# Side-chain swaps in a nanobody against an ArsR/SmtB family transcription factor

The target is an ArsR/SmtB family transcription factor from Weissella viridescens: MDYKYTEMLFKALADTQRIKIIQLLVNNKLCGCDLLEHFDFSQPTLSHHMKILVSAGIVRDTKIGQSHYYTLEDEIVSNLHKIIGSIFDEHSKNTSSSLISKKNCP

The starting nanobody, numbered sequentially along its chain, is: QVQLQESGGGLVQAGGSLRLSCAASAALSDFPKVGWYRQAPGKERAAAAAAYGFGSTRAADSVKGRFTISRDNAKNTVYLQMNSLKPEDTAVYYCAAFSVDPDADEYWGQGTQVTVSS

Predicted structure:
């Protein structure tokens, strides 16, 4: 289990606007102006959100001419399913349950 | 604070290979993302490759299939294997490390020159 990578991905996803951006990109390739039509925030705010999503490896930024086009990364959905499954899976622990020290707490 | 030190750059003929190394001064396992970036003369710095957790990697379309990033957390080192080099790969290559917090500072190396002659 890679705790730091998991934290980075969840921090990138933990925003209402970024979740909506991701949904708009499902099976779509959209430019910044297409995305802005669905929100009441500014281009600099969109650029901030896209920087977070691209840096975390969730969104791909492709420059065509002077325009930026966005898609979801090809493997991100399957990676997220694996990560969520790993959080709750005994076999993904860094420390076996039998080796965890247990103490009675009042 | 982490310091990053690149090595392995140099002059190579087209079609050749180079392996870049990036030594980190702190535990590399603290960084969920590491990457190699490059800046060609007169151009903006651009991502070449990135390594994430769970063995996940990304490469720019221009280098896909030719460049392979890897990380060795035990040695605190990031590698970039560059094969089938082309003159357009000539650039200063920078190693970078990114924390879990998107608003935190990014950590960058000083860069190493790669020159590919035709």
């Amino acid at each position: 289990m890679d705790y730091k990578y998991t934290e980075m991905l969840f921090k990138a996803l933990a925003d209402t606007q970024r979740i909506k951006i991701i949904q708009l990109l499902v099976n779509n390739k959209l430019c910044g102006c297409d995305l802005l039509e669905h929100f009441d925030f500014s281009q600099p705010t969109l650029s901030h959100h896209m920087k977070i999503l691209v840096s975390a490896g969730i969104v791909r930024d492709t420059k065509i001419g002077q325009s930026h086009y966005y898609t979801l990364e090809d493997e991100i959905v399957s990676n997220l399913h694996k990560i969520i499954g790993s959080i709750f899976d005994e076999h993904s622990k860094n420390t076996s349950s039998s080796l965890i020290s247990k103490k009675n707490c009042p | 604070q982490v310091q990053l030190q690149e090595s392995g750059g140099g002059l190579v003929q087209a079609g050749g290979s180079l392996r870049l190394s990036c030594a980190a001064s702190a535990a590399l396992s603290d960084f969920p993302k590491v990457g190699w970036y490059r800046q060609a003369p007169g151009k903006e710095r651009a991502a070449a490759a990135a390594a994430y957790g769970f063995g996940s990697t990304r490469a720019a379309d221009s280098v896909k299939g030719r460049f392979t990033i890897s990380r060795d957390n035990a040695k605190n080192t990031v590698y970039l294997q560059m094969n089938s080099l082309k003159p357009e790969d000539t650039a200063v290559y920078y190693c970078a490390a990114f924390s879990v917090d998107p608003d935190a500072d990014e950590y960058w190396g000083q860069g190493t020159q790669v020159t590919v002659s035709s």

Nothing here was measured, and every structure and outcome is a computed prediction.

1. What does p.Gly53Asp do to the binder's CDR2, where the glycine only grazes target Asp2 and Tyr5? The swap is predicted to be severely damaging, so the starting design remains the parent, the best design so far. The variant has no reliable placement on the target. There may be too little room for aspartate, and its charge may also repel Asp2.

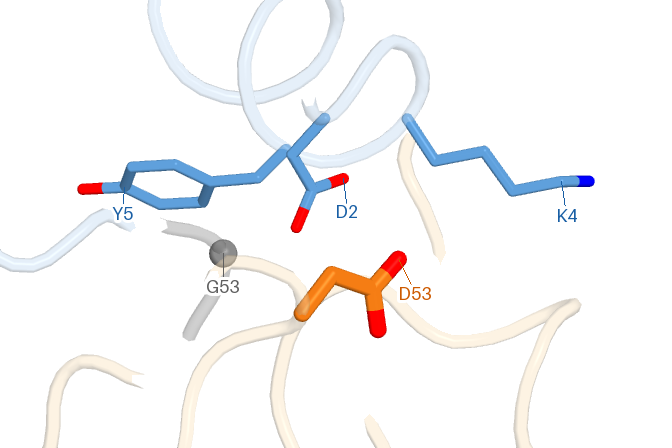
The p.Gly53Asp site, with the old residue in gray, the new one in orange and target Asp2, Lys4 and Tyr5 in blue. Each close-up shows one of several predicted models, with close polar atoms joined by dashes; the description keeps to bonds found in a majority of the models.

2. Binder Glu106, in CDR3, makes marginal contact with target Lys51. How does p.Glu106Gln fare? It ranks about level with the parent and is not kept. Glutamine finds no lasting partner. Elsewhere, binder Arg58 moves a hydrogen bond from the backbone of target Gly57 to that of Asp74, and binder Pro102 meets target Lys11. The charge at position 106 seems to contribute little.

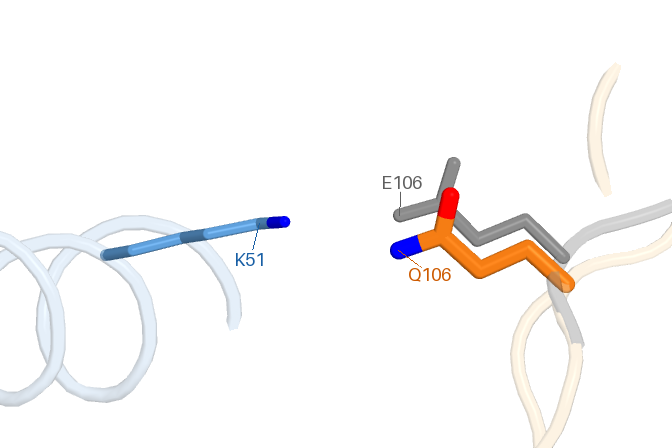
Close-up of p.Glu106Gln with target Lys51.

3. In CDR1, binder Lys33 rests against target Ser55 and hydrogen-bonds to both its backbone and its side chain. What follows from p.Lys33His? The variant is predicted to bind far more weakly and is dropped. No dependable bound arrangement emerges. Histidine is shorter, stiffer and usually uncharged, so it probably cannot reproduce the bonds that lysine makes.

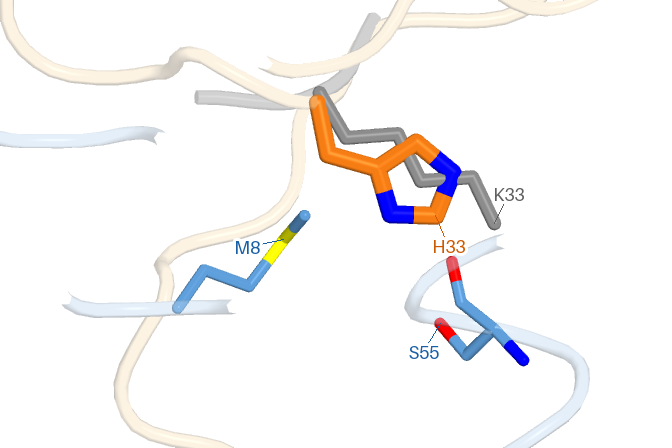
The p.Lys33His variant laid onto the parent's pose, with target Met8 and Ser55.

4. How does p.Gly53Leu compare with the parent, whose glycine sits lightly against target Asp2 and Tyr5? It ranks far lower, and glycine stays. This variant cannot be placed with confidence either. Since leucine carries no charge, crowding or a backbone shape that suits glycine would explain both swaps better than repulsion alone.

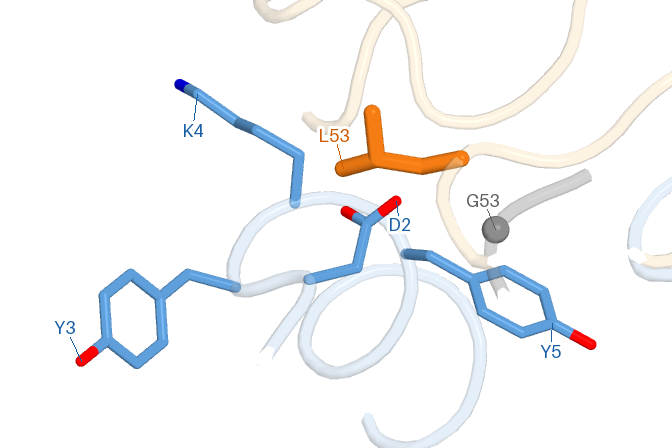
The p.Gly53Leu variant laid onto the parent's pose, with target Asp2, Tyr3, Lys4 and Tyr5.

5. Binder Ser56, in CDR2, brushes target Tyr5 and Asn79. What is the effect of p.Ser56Asp? It is predicted to improve binding, and the variant becomes the parent. Asp56 hydrogen-bonds to Asn79, on a target helix, and lies against target Glu75 despite their like charges. Binder Arg58 also gains packing on Glu75, while binder Lys33 loses its packing on target Ser55. A carboxylate is a good acceptor for an asparagine amide, and that bond plausibly outweighs the repulsion.

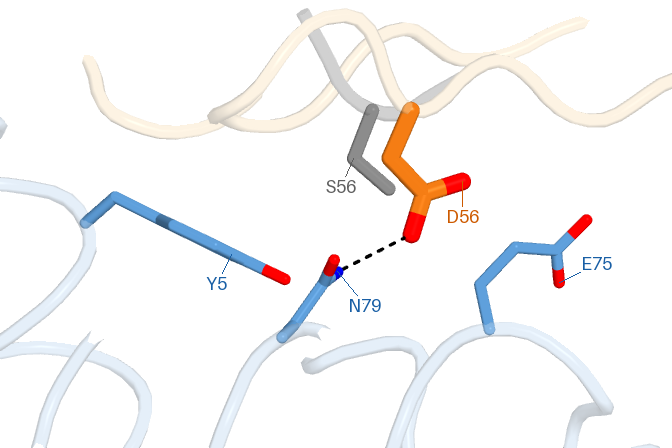
Close-up of p.Ser56Asp with target Tyr5, Glu75 and Asn79.

6. In the new parent, binder Gly53 still just reaches target Asp2 and Tyr5. What does p.Gly53Ser bring? The swap is predicted to be tolerated, with no clear gain, and is not carried forward. Both Ser53 and the backbone of binder Phe54 hydrogen-bond to Asp2, and binder Lys33 packs against target Met8 and Ser55. However, binder Tyr52 loses packing on target Met8 and Gly57, and Phe54 leaves target Ile83. Serine appears small enough to fit, with gains and losses roughly cancelling.

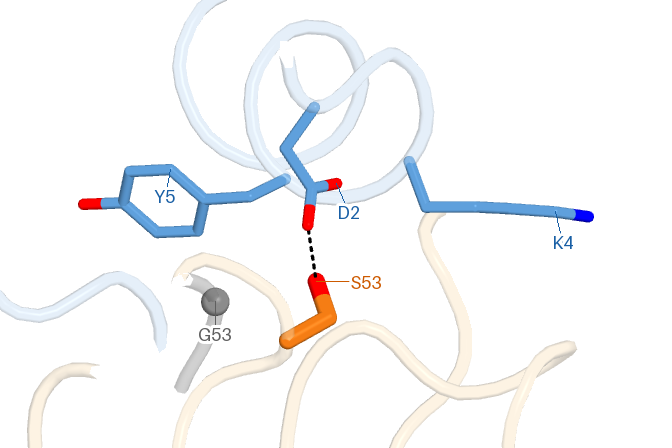
The p.Gly53Ser site with the parent laid onto the new pose, showing target Asp2, Lys4 and Tyr5.

7. Binder Arg58, in CDR2, forms salt bridges with target Glu73 and Glu75, hydrogen-bonds to the backbone of target Gly57 and lies against all three. What happens with p.Arg58Lys? The step is predicted to impair binding, so arginine is retained. Lys58 keeps only the packing on Glu73, and binder Asp56 loses contact with Glu75, although binder Glu106 gains a salt bridge to target Lys51. Positive charge alone seems insufficient, perhaps because arginine's broad guanidinium group can serve several acceptors at once.

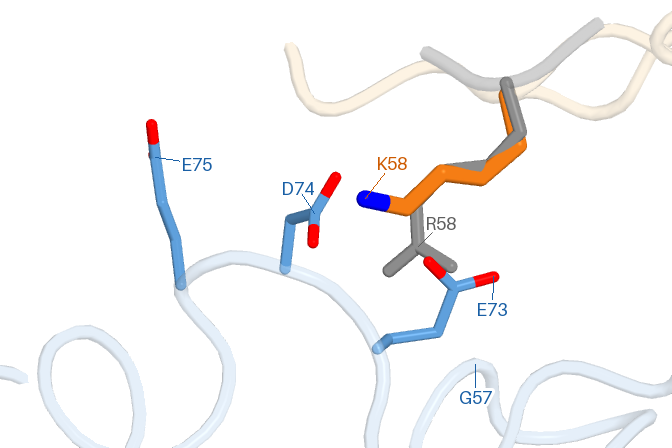
Close-up of p.Arg58Lys with target Gly57, Glu73, Asp74 and Glu75.

8. What comes of p.Asp30Glu in the binder's CDR1, where the aspartate scarcely reaches target Lys4? It is predicted to be neutral, and the parent stands. The longer Glu30 forms a salt bridge with Lys4, and another appears between binder Asp61 and target Arg60. Such pairs may yield little here because water competes for the charges and flexible side chains must be held still.

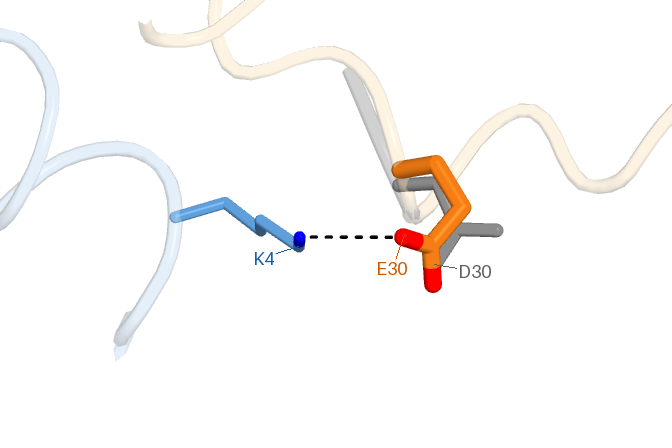
Close-up of p.Asp30Glu with target Lys4.

9. The ring of binder Phe54, in CDR2, lies against target Tyr5 and Ile83. How does the design respond to p.Phe54Asn? It is predicted to bind more tightly, and Asn54 joins Asp56 in the parent. Asparagine gives up Ile83 but stays against Tyr5 and adds a hydrogen bond to it. Binder Lys33 regains packing on target Ser55, and binder Glu106 pairs with target Lys51. Meanwhile, binder Asp56 and Arg58 stop packing on target Glu75, and Arg58 loses its bond to target Gly57. A compact polar partner may suit Tyr5 better than a second ring, though the other shifts could contribute.

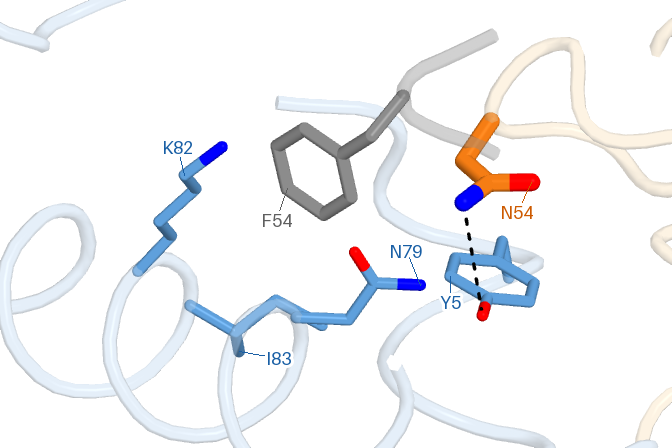
Close-up of p.Phe54Asn with target Tyr5, Asn79, Lys82 and Ile83.

10. With Asn54 beside it, binder Gly53 remains in faint contact with target Asp2 and Tyr5. Where does p.Gly53Arg rank? It ranks far lower than the parent and is discarded. Arginine could in principle pair with Asp2, yet no trustworthy complex is predicted. Acidic, nonpolar and basic replacements have all fared badly, which points to size more than charge.

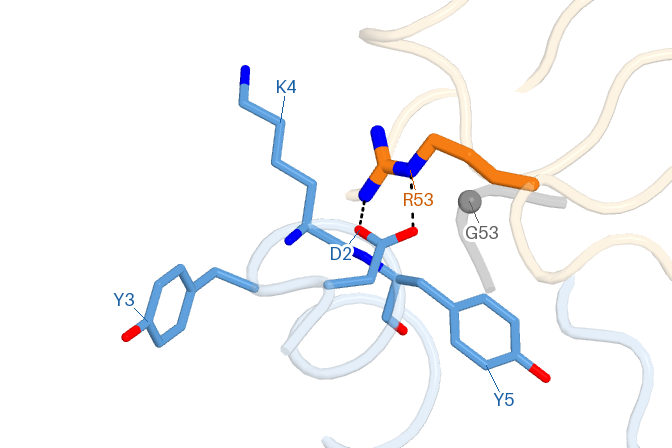
Close-up of p.Gly53Arg with target Asp2, Tyr3, Lys4 and Tyr5.

11. Binder Ser29, in CDR1, skims target Lys4. What does p.Ser29Thr change? The ranking is essentially unchanged, and serine is kept. Threonine has the same glancing contact with Lys4, so its extra methyl group probably sits at the rim of the interface, neither filling a gap nor causing a clash.

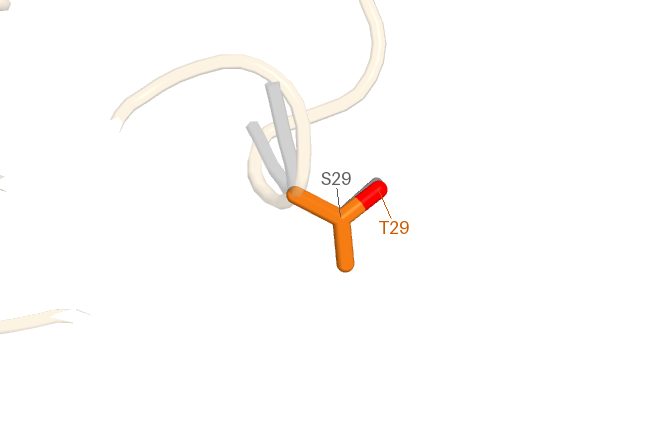
Close-up of p.Ser29Thr, with no target residue near enough to be drawn.

12. In CDR3, binder Val100 nestles against Lys4 and Glu7 on the target's first helix. What results from p.Val100Tyr? The swap is predicted to be strongly deleterious and is rejected. Tyr100 loses both contacts and lies farther along the helix, on target Met8 and Lys11. The ring is presumably too large for the spot that valine occupies, and its new contacts do not appear to compensate.

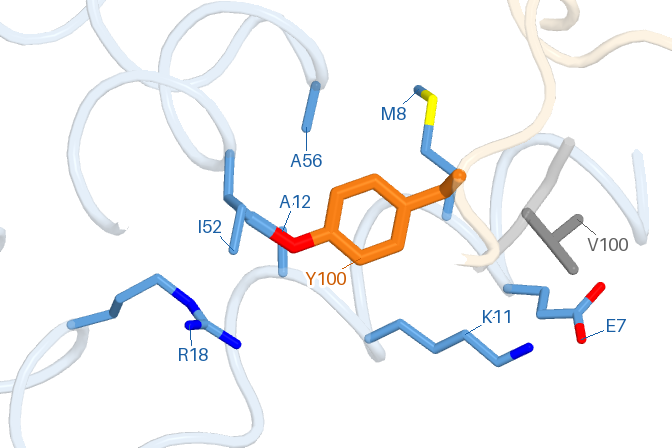
Close-up of p.Val100Tyr with target residues including Glu7, Met8, Lys11 and Ile52.

13. Binder Pro32, in CDR1, sits against target Lys4, Tyr5 and Met8. How does p.Pro32Gly turn out? Binding is predicted to be much weaker, so proline stays. Glycine keeps only faint contact with Lys4 and Met8. Binder Asp56 also loses its hydrogen bond to target Asn79, while binder Val100 picks up Met8. Proline likely provides both a nonpolar surface for the helix and rigidity for its own loop, and glycine offers neither.

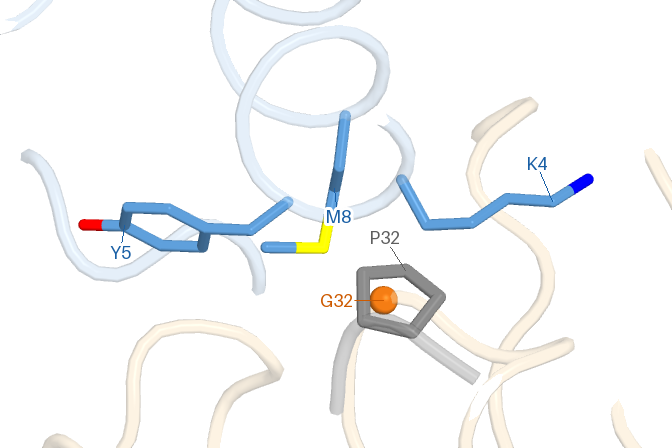
Close-up of p.Pro32Gly with target Lys4, Tyr5 and Met8.

14. What happens when p.Gly53Phe replaces the binder glycine that grazes target Asp2 and Tyr5? The step is predicted to be highly damaging, and the parent is unchanged. Phe53 presses against Asp2, and binder Pro32 loses its packing on target Lys4. A nonpolar ring is a poor partner for a carboxylate, and its bulk may push neighboring contacts apart. This fits with only the small serine being tolerated among the replacements tried.

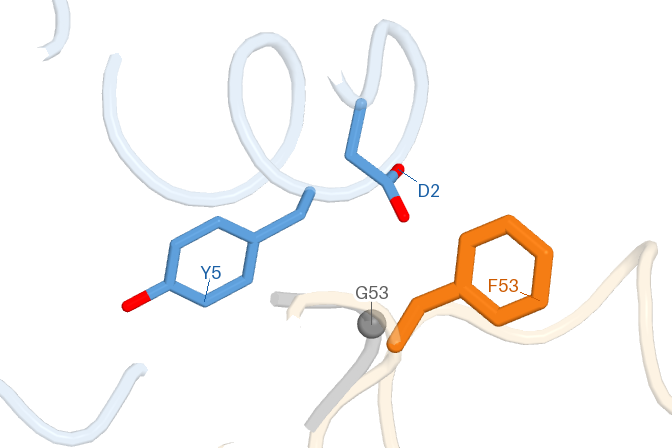
Close-up of p.Gly53Phe with target Asp2 and Tyr5.

15. Binder Glu106 now has a salt bridge with target Lys51. What does the charge reversal p.Glu106Lys do? It is predicted to be neutral and is not adopted. Lys106 puts a positive charge near Lys51, and binder Val100 gains contact with target Lys11. Together with the glutamine swap, this suggests an exposed position whose salt bridge is worth little.

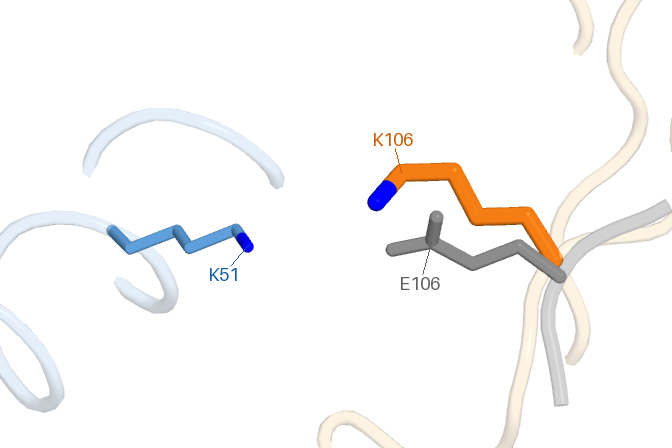
Close-up of p.Glu106Lys with target Lys51.

16. How does p.Val100Ile affect a binder whose valine fits against target Lys4 and Glu7? The variant ranks lower, and valine remains. Ile100 holds both contacts and adds target Lys11. Binder Asp30 gains a salt bridge to Lys4, but binder Pro32 loses its packing there. Even one extra carbon may disturb the fit along this helix, a milder version of the apparent problem with tyrosine.

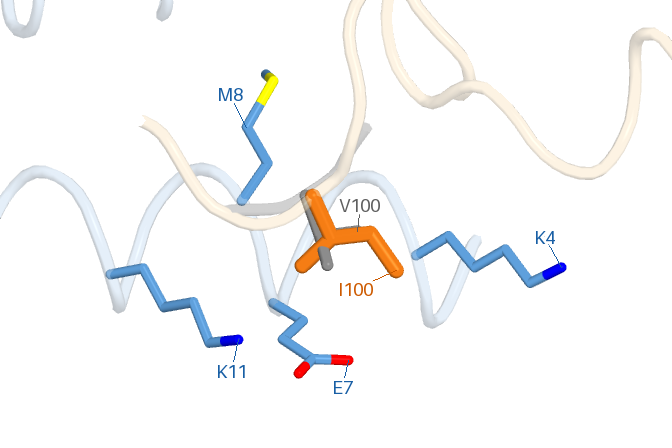
Close-up of p.Val100Ile with target Lys4, Glu7, Met8 and Lys11.

17. Binder Asp103, in CDR3, is only just in touch with target His48. What follows from p.Asp103Glu? The swap is predicted to be tolerated without clear benefit, so the parent is kept. Glutamate reaches far enough to hydrogen-bond to His48, but the cost of ordering a longer side chain may offset the bond.

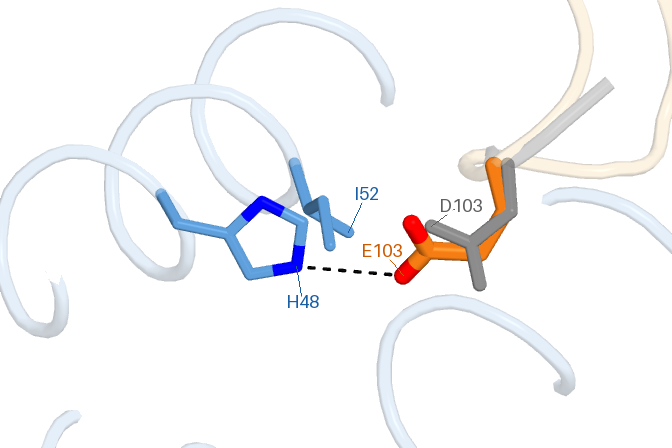
Close-up of p.Asp103Glu with target His48 and Ile52.

The best design overall carries p.Phe54Asn/p.Ser56Asp: QVQLQESGGGLVQAGGSLRLSCAASAALSDFPKVGWYRQAPGKERAAAAAAYGNGDTRAADSVKGRFTISRDNAKNTVYLQMNSLKPEDTAVYYCAAFSVDPDADEYWGQGTQVTVSS

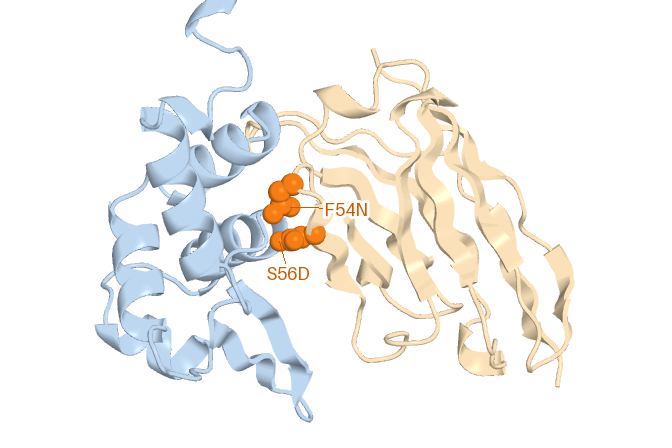
The whole final complex, with the target in pale blue, the binder in pale orange and the side chains changed by p.Phe54Asn/p.Ser56Asp as orange spheres.

This design ranks far higher than the start, though its modelled interface is only moderately confident. Against the target's first helix, the predictions favor compact nonpolar binder residues: Pro32 on Lys4, Tyr5 and Met8, and Val100 on Lys4 and Glu7. Binder Tyr52 also covers target Tyr5, Met8, Ala56 and Gly57, but no swap tests its importance. Around this patch, the predictions favor specific polar partners: binder Lys33 for target Ser55, binder Arg58 for target Glu73, binder Asn54 for target Tyr5 and binder Asp56 for target Asn79.

On the binder, the predictions argue against residues larger than serine at position 53 or valine at 100, and against glycine at 32, histidine at 33 or lysine at 58. The swaps tried at positions 29, 30, 103 and 106 matter little, even when they make or break a polar contact. What the predictions favor is a close fit along the helix, supported by well-matched polar contacts from CDR1 and CDR2.